# Substitutions in a nanobody modelled against ribonuclease P protein component 2

The starting design was a 122-residue nanobody (VHH) placed against a largely helical surface of ribonuclease P protein component 2 from a Candidatus Bathyarchaeota archaeon.

Target sequence: MVKLFRQRYLMFKVVCGKTLSKTEVWKAIVESFRMLLGVLGLSQANLTLIEYDEKKQVGVLRCSHKFLDAVRASLTFINQINNEKANVYSLRVSGTLKTLHEFKAKIAEKL

Starting design: QVQLQESGGGSVQAGGSLTLSCAASGYTRGIIFYGWFRQAPGKENEGVAAILLKYGIITYADSVKGRFTISRDNAKDTVYLRMNSLKPEDTAIYYCASVKLSGKYKEPEIYWGQGTQVTVSS

Predicted starting complex, target first:
């Protein structure tokens, strides 16, 4: 059985008055997720930051499909990162990275 | 727009039980998440229990596992937190929160209740 391969990729945008590093963004996402779902939920979700473009402040998360809505919620609860006002928006969800990379290229001017 | 109203808070002796309710009203279609959070004096807001509606996934903070149970009555748009074996460290204001996806772009929004006080005496 290949149940372990039911994954989703979520592309997100960080809006903040300053440029945030990959590490700062990842830490904020993990902390928000842990606040909502706890350590066990974090383990079960297989949440991973696949990519982060620091210039565009756009990244891609991977998670189990069952926890996609948990990830969406976790991003929405973020209202600051390192004491700077910040919001994190979901842009697109896909079952493959290829689709997200095509989407990112398509909207590059708007980012 | 979603409104959340908590009820069921109060004072109880250590070892006692309380059940909190969170009634959702307004445009509740598209809610994907309910959670209970608490804030004790001088402490940060802490997640207590959550339910993800699509797959029925339920999670708890380690400090409340085995003592607290989250449940949902879909017909009434009401979420419950049954709290057993209460300890003084459970004293806090308890908040219900929900997340709803709305519009054609499925933009998530958070809604919070006003909070309900739980006080546990030793």
């Amino acid at each position: 059985m290949v149940k372990l391969f039911r994954q989703r990729y979520l592309m997100f945008k960080v809006v903040c008055g300053k440029t945030l590093s990959k590490t700062e963004v990842w830490k904020a996402i993990v902390e928000s997720f842990r606040m909502l779902l706890g350590v066990l939920g974090l383990s079960q979700a297989n949440l991973t930051l696949i990519e982060y473009d620091e210039k565009k402040q756009v990244g891609v998360l991977r998670c189990s499909h069952k926890f996609l809505d948990a990830v969406r919620a976790s991003l929405t609860f973020i209202n600051q990162i390192n004491n700077e006002k910040a919001n994190v928006y979901s842009l697109r969800v896909s079952g493959t990275l290829k689709t997200l990379h095509e989407f990112k290229a398509k909207i590059a001017e708007k980012l | 727009q979603v409104q959340l109203q908590e009820s069921g808070g109060g004072s109880v002796q250590a070892g006692g039980s309380l059940t909190l309710s969170c009634a959702a009203s307004g445009y509740t279609r598209g809610i994907i998440f309910y959670g209970w959070f608490r804030q004790a004096p001088g402490k940060e807001n802490e997640g207590v229990a959550a339910i993800l509606l699509k797959y029925g996934i339920i999670t708890y903070a380690d400090s409340v596992k085995g003592r607290f149970t989250i449940s949902r009555d879909n017909a009434k748009d009401t979420v419950y937190l049954r709290m057993n074996s209460l300890k003084p460290e459970d004293t806090a204001i308890y908040y219900c929160a929900s997340v709803k996806l709305s519009g054609k772009y499925k933009e998530p929004e958070i809604y919070w209740g006003q909070g309900t006080q739980v006080t546990v005496s030793s």

Residues were numbered sequentially along each chain, not by an antibody scheme. All structures and changes in binding came from computation, and none was measured.

The binder covered a hydrophobic patch formed by target L36, L37, A70, A73 and F77. Target F77 was surrounded by binder F33 of CDR1, A97, V99 and I110 of CDR3, and F37 and W112 of the framework. CDR2 reached target H65, K66 and F67 in a neighbouring loop.

## Design 1: P108A

P108A replaced a CDR3 proline that rested on target T76. The substitution was predicted to be neutral for binding, and the starting design remained the running best. Alanine also lay against T76, suggesting that this contact did not require the proline ring.

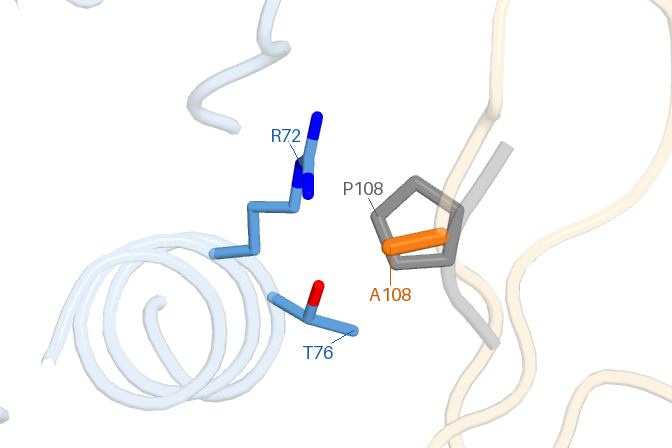
P108A near target R72 and T76, with the old side chain in gray, the new one in orange and target residues in blue. These views use one predicted model apiece and draw its polar contacts as dashes; some don't hold up in repeat predictions, and the text doesn't count them.

## Design 2: I32N

I32N put a polar amide in place of the CDR1 isoleucine that touched target D69. Compared with the running best, this binder showed a large loss of predicted affinity and was discarded. It could not be placed reliably on the target, so its contacts were unknown. Isoleucine's nonpolar bulk may have supported the interface or the loop itself.

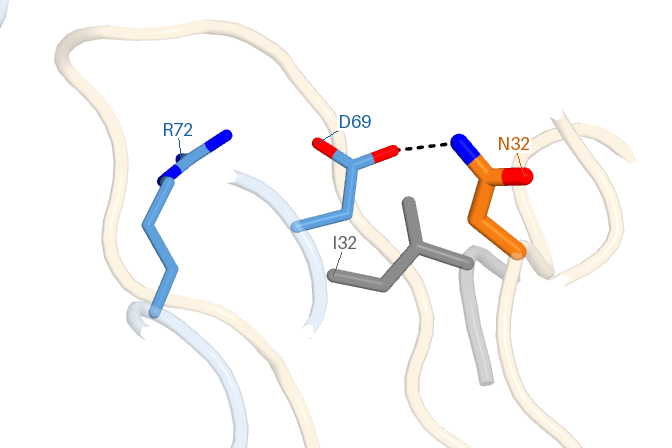
I32N, shown with target D69 and R72.

## Design 3: I32E

I32E exchanged the same isoleucine, beside target D69, for glutamate. With this substitution, the binder was expected to grip the target far worse, and isoleucine stayed. No dependable model of the complex emerged. Repulsion between the new carboxylate and D69 may have added to the cost of losing nonpolar packing.

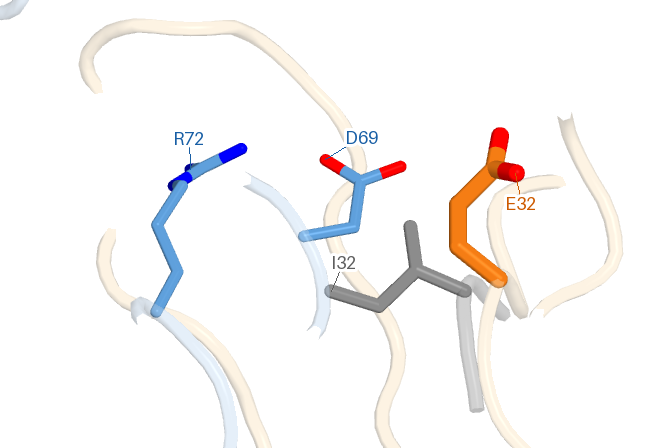
I32E, shown with target D69 and R72.

## Design 4: V99W

V99W enlarged a CDR3 residue that sat against target A73 and F77. All told, the variant was predicted to bind much more weakly and was not kept. Tryptophan touched target L36 and A73 and formed hydrogen bonds to T76 and the A73 backbone. However, it no longer met F77, and binder L101 lost target R72. The new bonds apparently could not offset the disturbance from so large a ring.

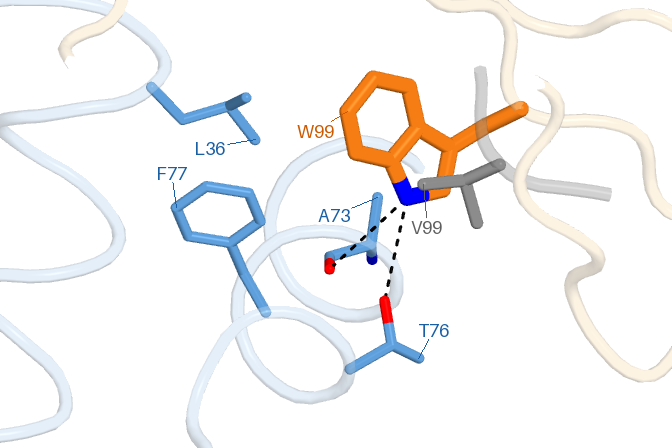
V99W among target L36, A73, T76 and F77.

## Design 5: I32Y

I32Y introduced an aromatic ring where isoleucine met target D69. The computed effect on binding was destabilizing, and the running best was unchanged. Tyrosine still touched D69, as binder L52 now did, but binder V99 and L101 parted from target A73 and R72, respectively. The ring probably preserved some local packing while displacing its neighbours.

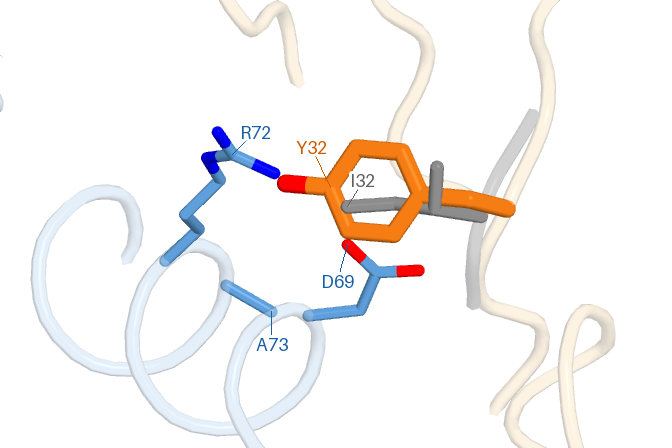
I32Y beside target D69, R72 and A73.

## Design 6: V99K

V99K placed lysine where valine contacted target A73 and F77. Relative to the running best, the binder showed a steep drop in predicted affinity, so valine was retained. Its position on the target was uncertain. A long, charged side chain was probably a poor match for this compact nonpolar site, since burying a charge sacrifices its hydration.

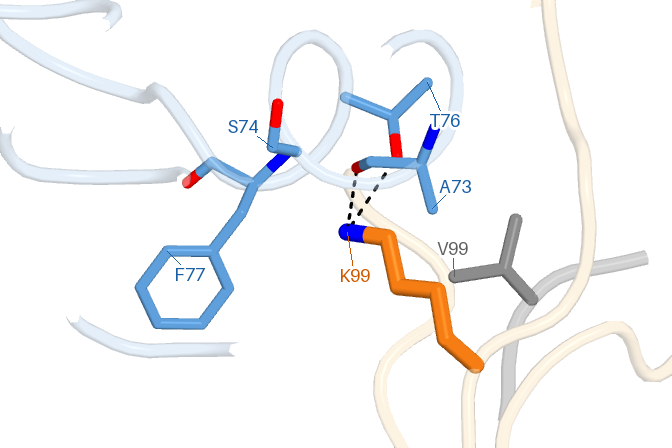
V99K, shown with target A73, S74, T76 and F77.

## Design 7: F33S

F33S removed the CDR1 ring that spanned target L36, A73 and F77. With serine there, the modelled grip was far poorer, and the design was dropped. No trustworthy binding arrangement was obtained. A small polar residue presumably could not cover the hydrophobic patch as phenylalanine had.

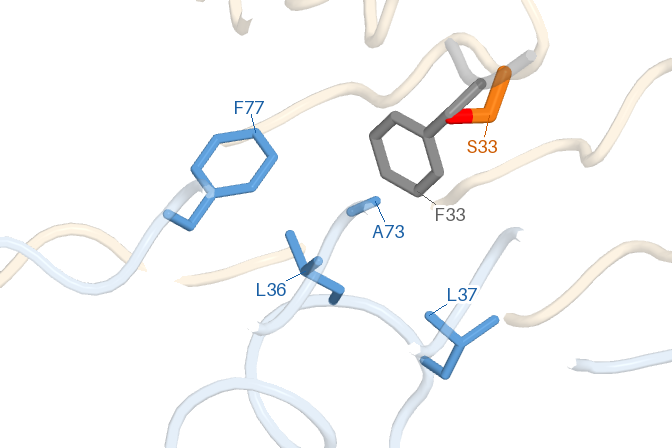
F33S laid onto the earlier design's pose, with target L36, L37, A73 and F77.

## Design 8: A97Y

A97Y replaced a small residue at the base of CDR3 that touched target F77. Overall, the variant was predicted to bind more weakly and was set aside. Tyrosine instead lay against target L36 and hydrogen-bonded to its backbone. Binder F33 and F37 both lost L36, and binder L52 lost target A70.

New contacts joined binder F33 to target A70 and binder K65 to target L40, and binder K106 made a backbone hydrogen bond to target R72. This rearrangement seemed a poor trade for the original packing.

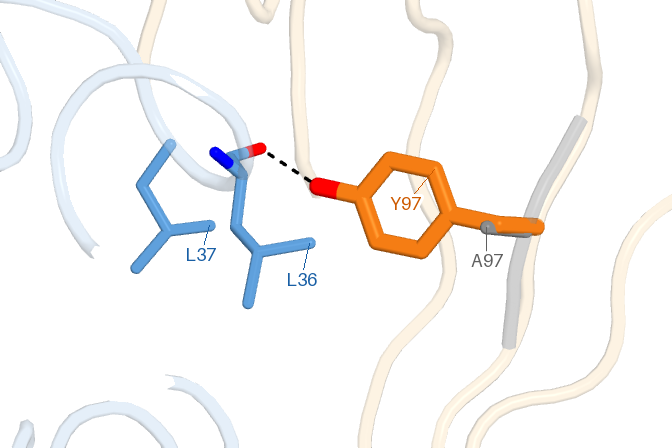
A97Y near target L36 and L37, with the old binder laid onto the new pose.

## Design 9: F33W

F33W put a larger aromatic in place of the phenylalanine on target L36, A73 and F77. The substitution was predicted to be strongly destabilizing for binding and was rejected. Tryptophan kept only the L36 contact, while binder L52 gained target D69. Together with F33S, this suggested that the site depended on phenylalanine's size and shape.

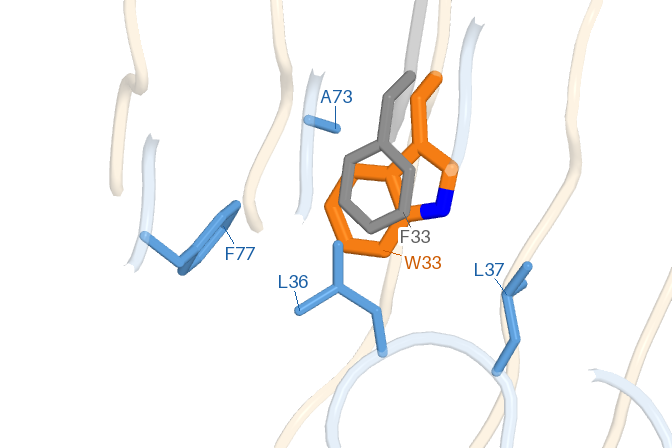
F33W among target L36, L37, A73 and F77.

## Design 10: E109N

E109N removed the negative charge from a CDR3 residue that only grazed target T76. In comparison to the running best, this binder showed a gain in predicted affinity and took its place. Asparagine was similarly peripheral, so the contacts did not explain the gain. Altered electrostatics or loop conformation may have contributed.

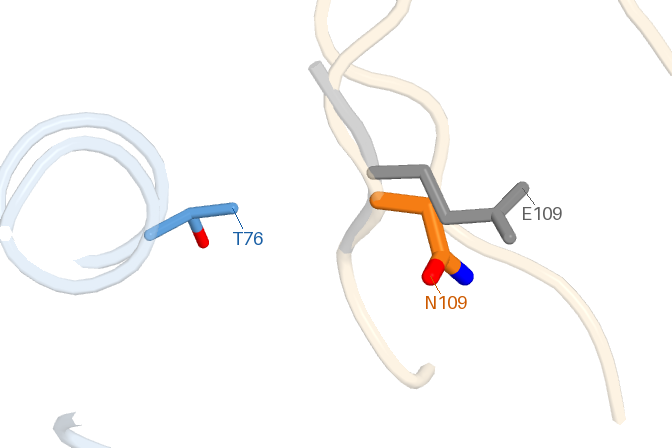
E109N near target T76.

## Design 11: I32V

I32V trimmed one carbon from the isoleucine, which in the E109N background touched target D69 and R72. With valine, the binder was predicted to hold the target far less well and was not carried forward. Valine kept D69 but lost R72, which binder K106 now contacted. Binder T59 also lost a hydrogen bond to the backbone of target L36. Nonpolar character alone seemed insufficient without isoleucine's reach.

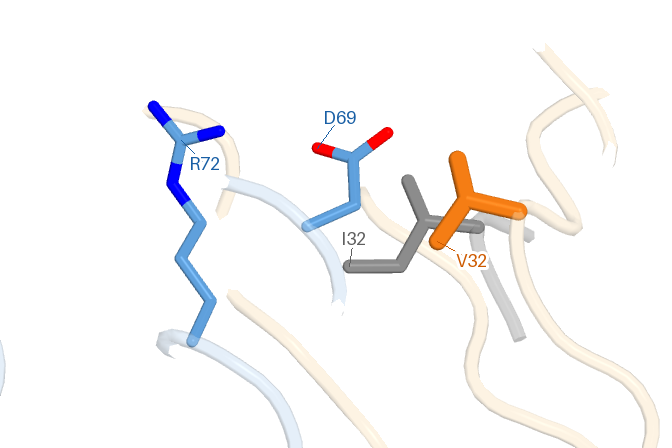
I32V beside target D69 and R72.

## Design 12: K106P and I110L

K106P and I110L were made together in CDR3, where lysine had brushed target R72 and isoleucine had rested on target T76 and F77. Altogether, the variant was predicted to bind more strongly and became the running best. Leucine kept both contacts, proline met target Y89, and binder Y105 reached target L91. Proline may have restrained the loop, or leucine may have fitted better, but neither substitution was tested alone.

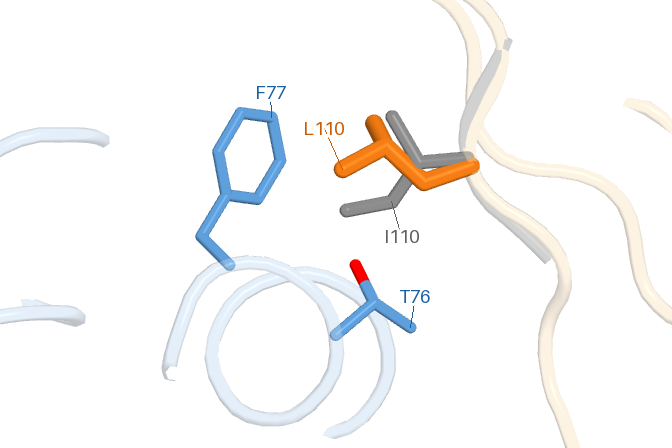
I110L against target T76 and F77.

## Design 13: L101D

L101D introduced an acidic residue where a CDR3 leucine lay against target R72. Its computed effect on binding was neutral, and leucine stayed. Aspartate maintained the contact and added a salt bridge to R72. The attraction may have been offset by the cost of stripping water from both charges.

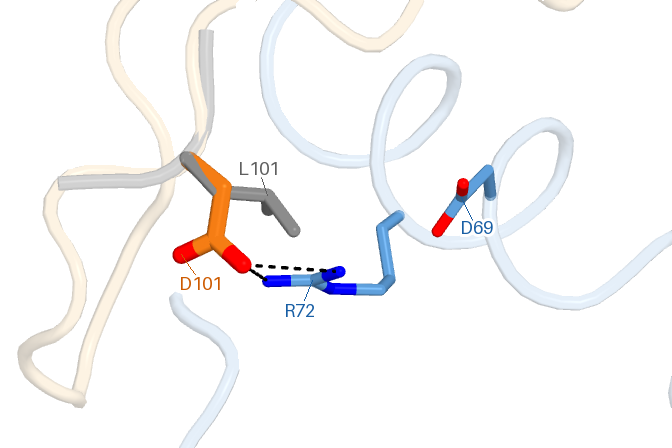
L101D near target D69 and R72.

## Design 14: Y55W

Y55W enlarged the CDR2 aromatic that leaned on target H65 and K66. Compared with the running best, the binder showed essentially no change in predicted affinity, and tyrosine was retained. Tryptophan met the same two residues, suggesting that this loop accommodated either ring.

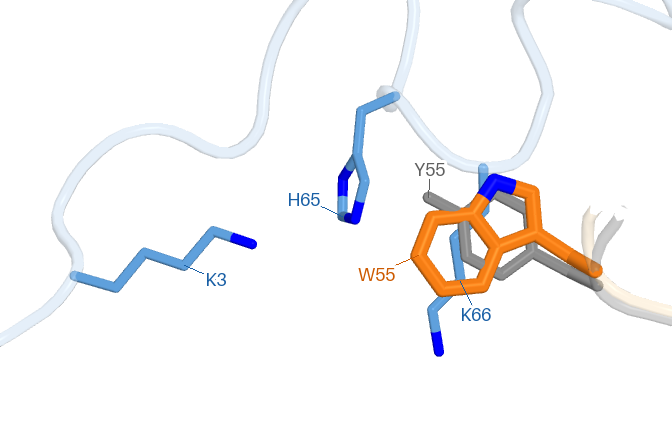
Y55W, shown with target K3, H65 and K66.

## Design 15: I57V and P106W

I57V shortened a CDR2 residue touching target K66 and F67, and P106W replaced the CDR3 proline on target Y89. With both, the binder was expected to grip the target worse, and neither was kept. Valine retained only F67, tryptophan merely skimmed target R72, and binder Y105 lost target L91. Reduced packing in either loop could have been responsible.

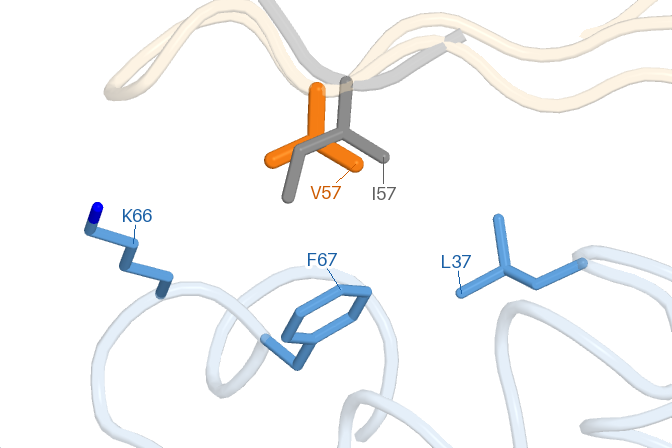
I57V near target L37, K66 and F67.

## Design 16: P108A

P108A was made again, now alongside K106P, E109N and I110L, with the proline at 108 contacting target R72 and T76. All told, the variant was predicted to bind more strongly and became the running best. Alanine made only marginal contact with those residues. Binder Y105 moved from target L91 to F103, while binder I57 and P106 lost target K66 and Y89, respectively. The contacts alone did not explain the gain, although removing the ring may have let the altered CDR3 settle differently.

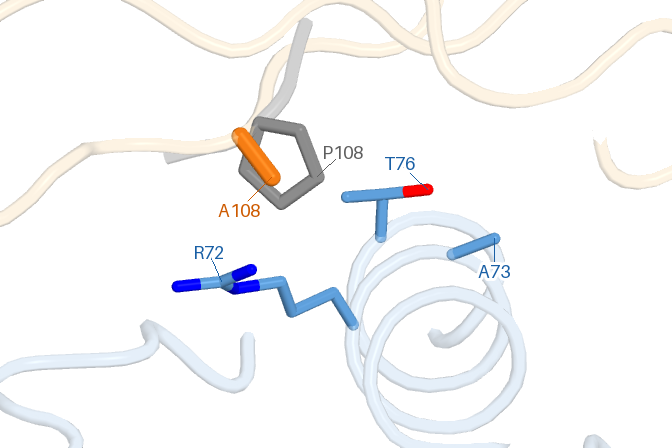
P108A near target R72, A73 and T76.

## The combination of K106P, P108A, E109N and I110L

Overall best design: QVQLQESGGGSVQAGGSLTLSCAASGYTRGIIFYGWFRQAPGKENEGVAAILLKYGIITYADSVKGRFTISRDNAKDTVYLRMNSLKPEDTAIYYCASVKLSGKYPEANLYWGQGTQVTVSS

This binder carried four CDR3 substitutions and was predicted to bind far better than the starting design. Its interface was modelled with confidence and still covered the hydrophobic patch, with binder Y105 on target F103 and binder P106 on target R72.

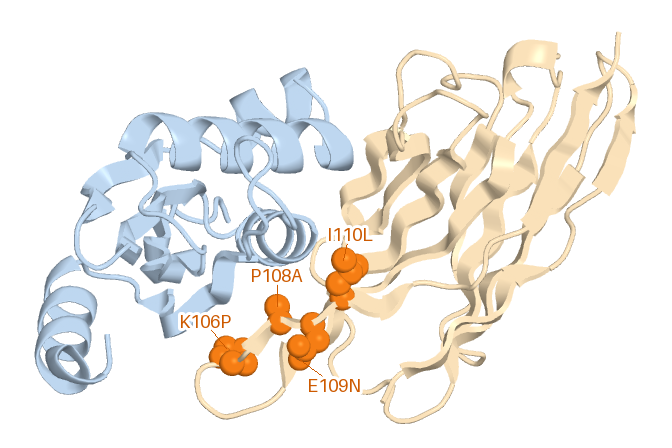
The whole final complex, with the target in pale blue, the binder in pale orange and side chains differing from the start as orange spheres.

The predictions favored closely fitted nonpolar side chains over target L36, A73 and F77: phenylalanine at binder position 33, alanine at 97, valine at 99 and an aliphatic residue at 110, alongside the untested framework residues F37 and W112. Isoleucine at 32, against target D69 and R72, outperformed all four replacements. The periphery was more tolerant, accepting tyrosine or tryptophan at 55 and leucine or aspartate at 101.

Predicted gains came from asparagine at 109, from proline at 106 paired with leucine at 110, and from alanine at 108, which helped only after its neighbours had changed. The predictions argued against extra bulk at 32, 33, 97 or 99, charge at 32 or 99, and smaller or polar residues at 32 or 33. They also gave no support for trading existing hydrophobic packing for new hydrogen bonds.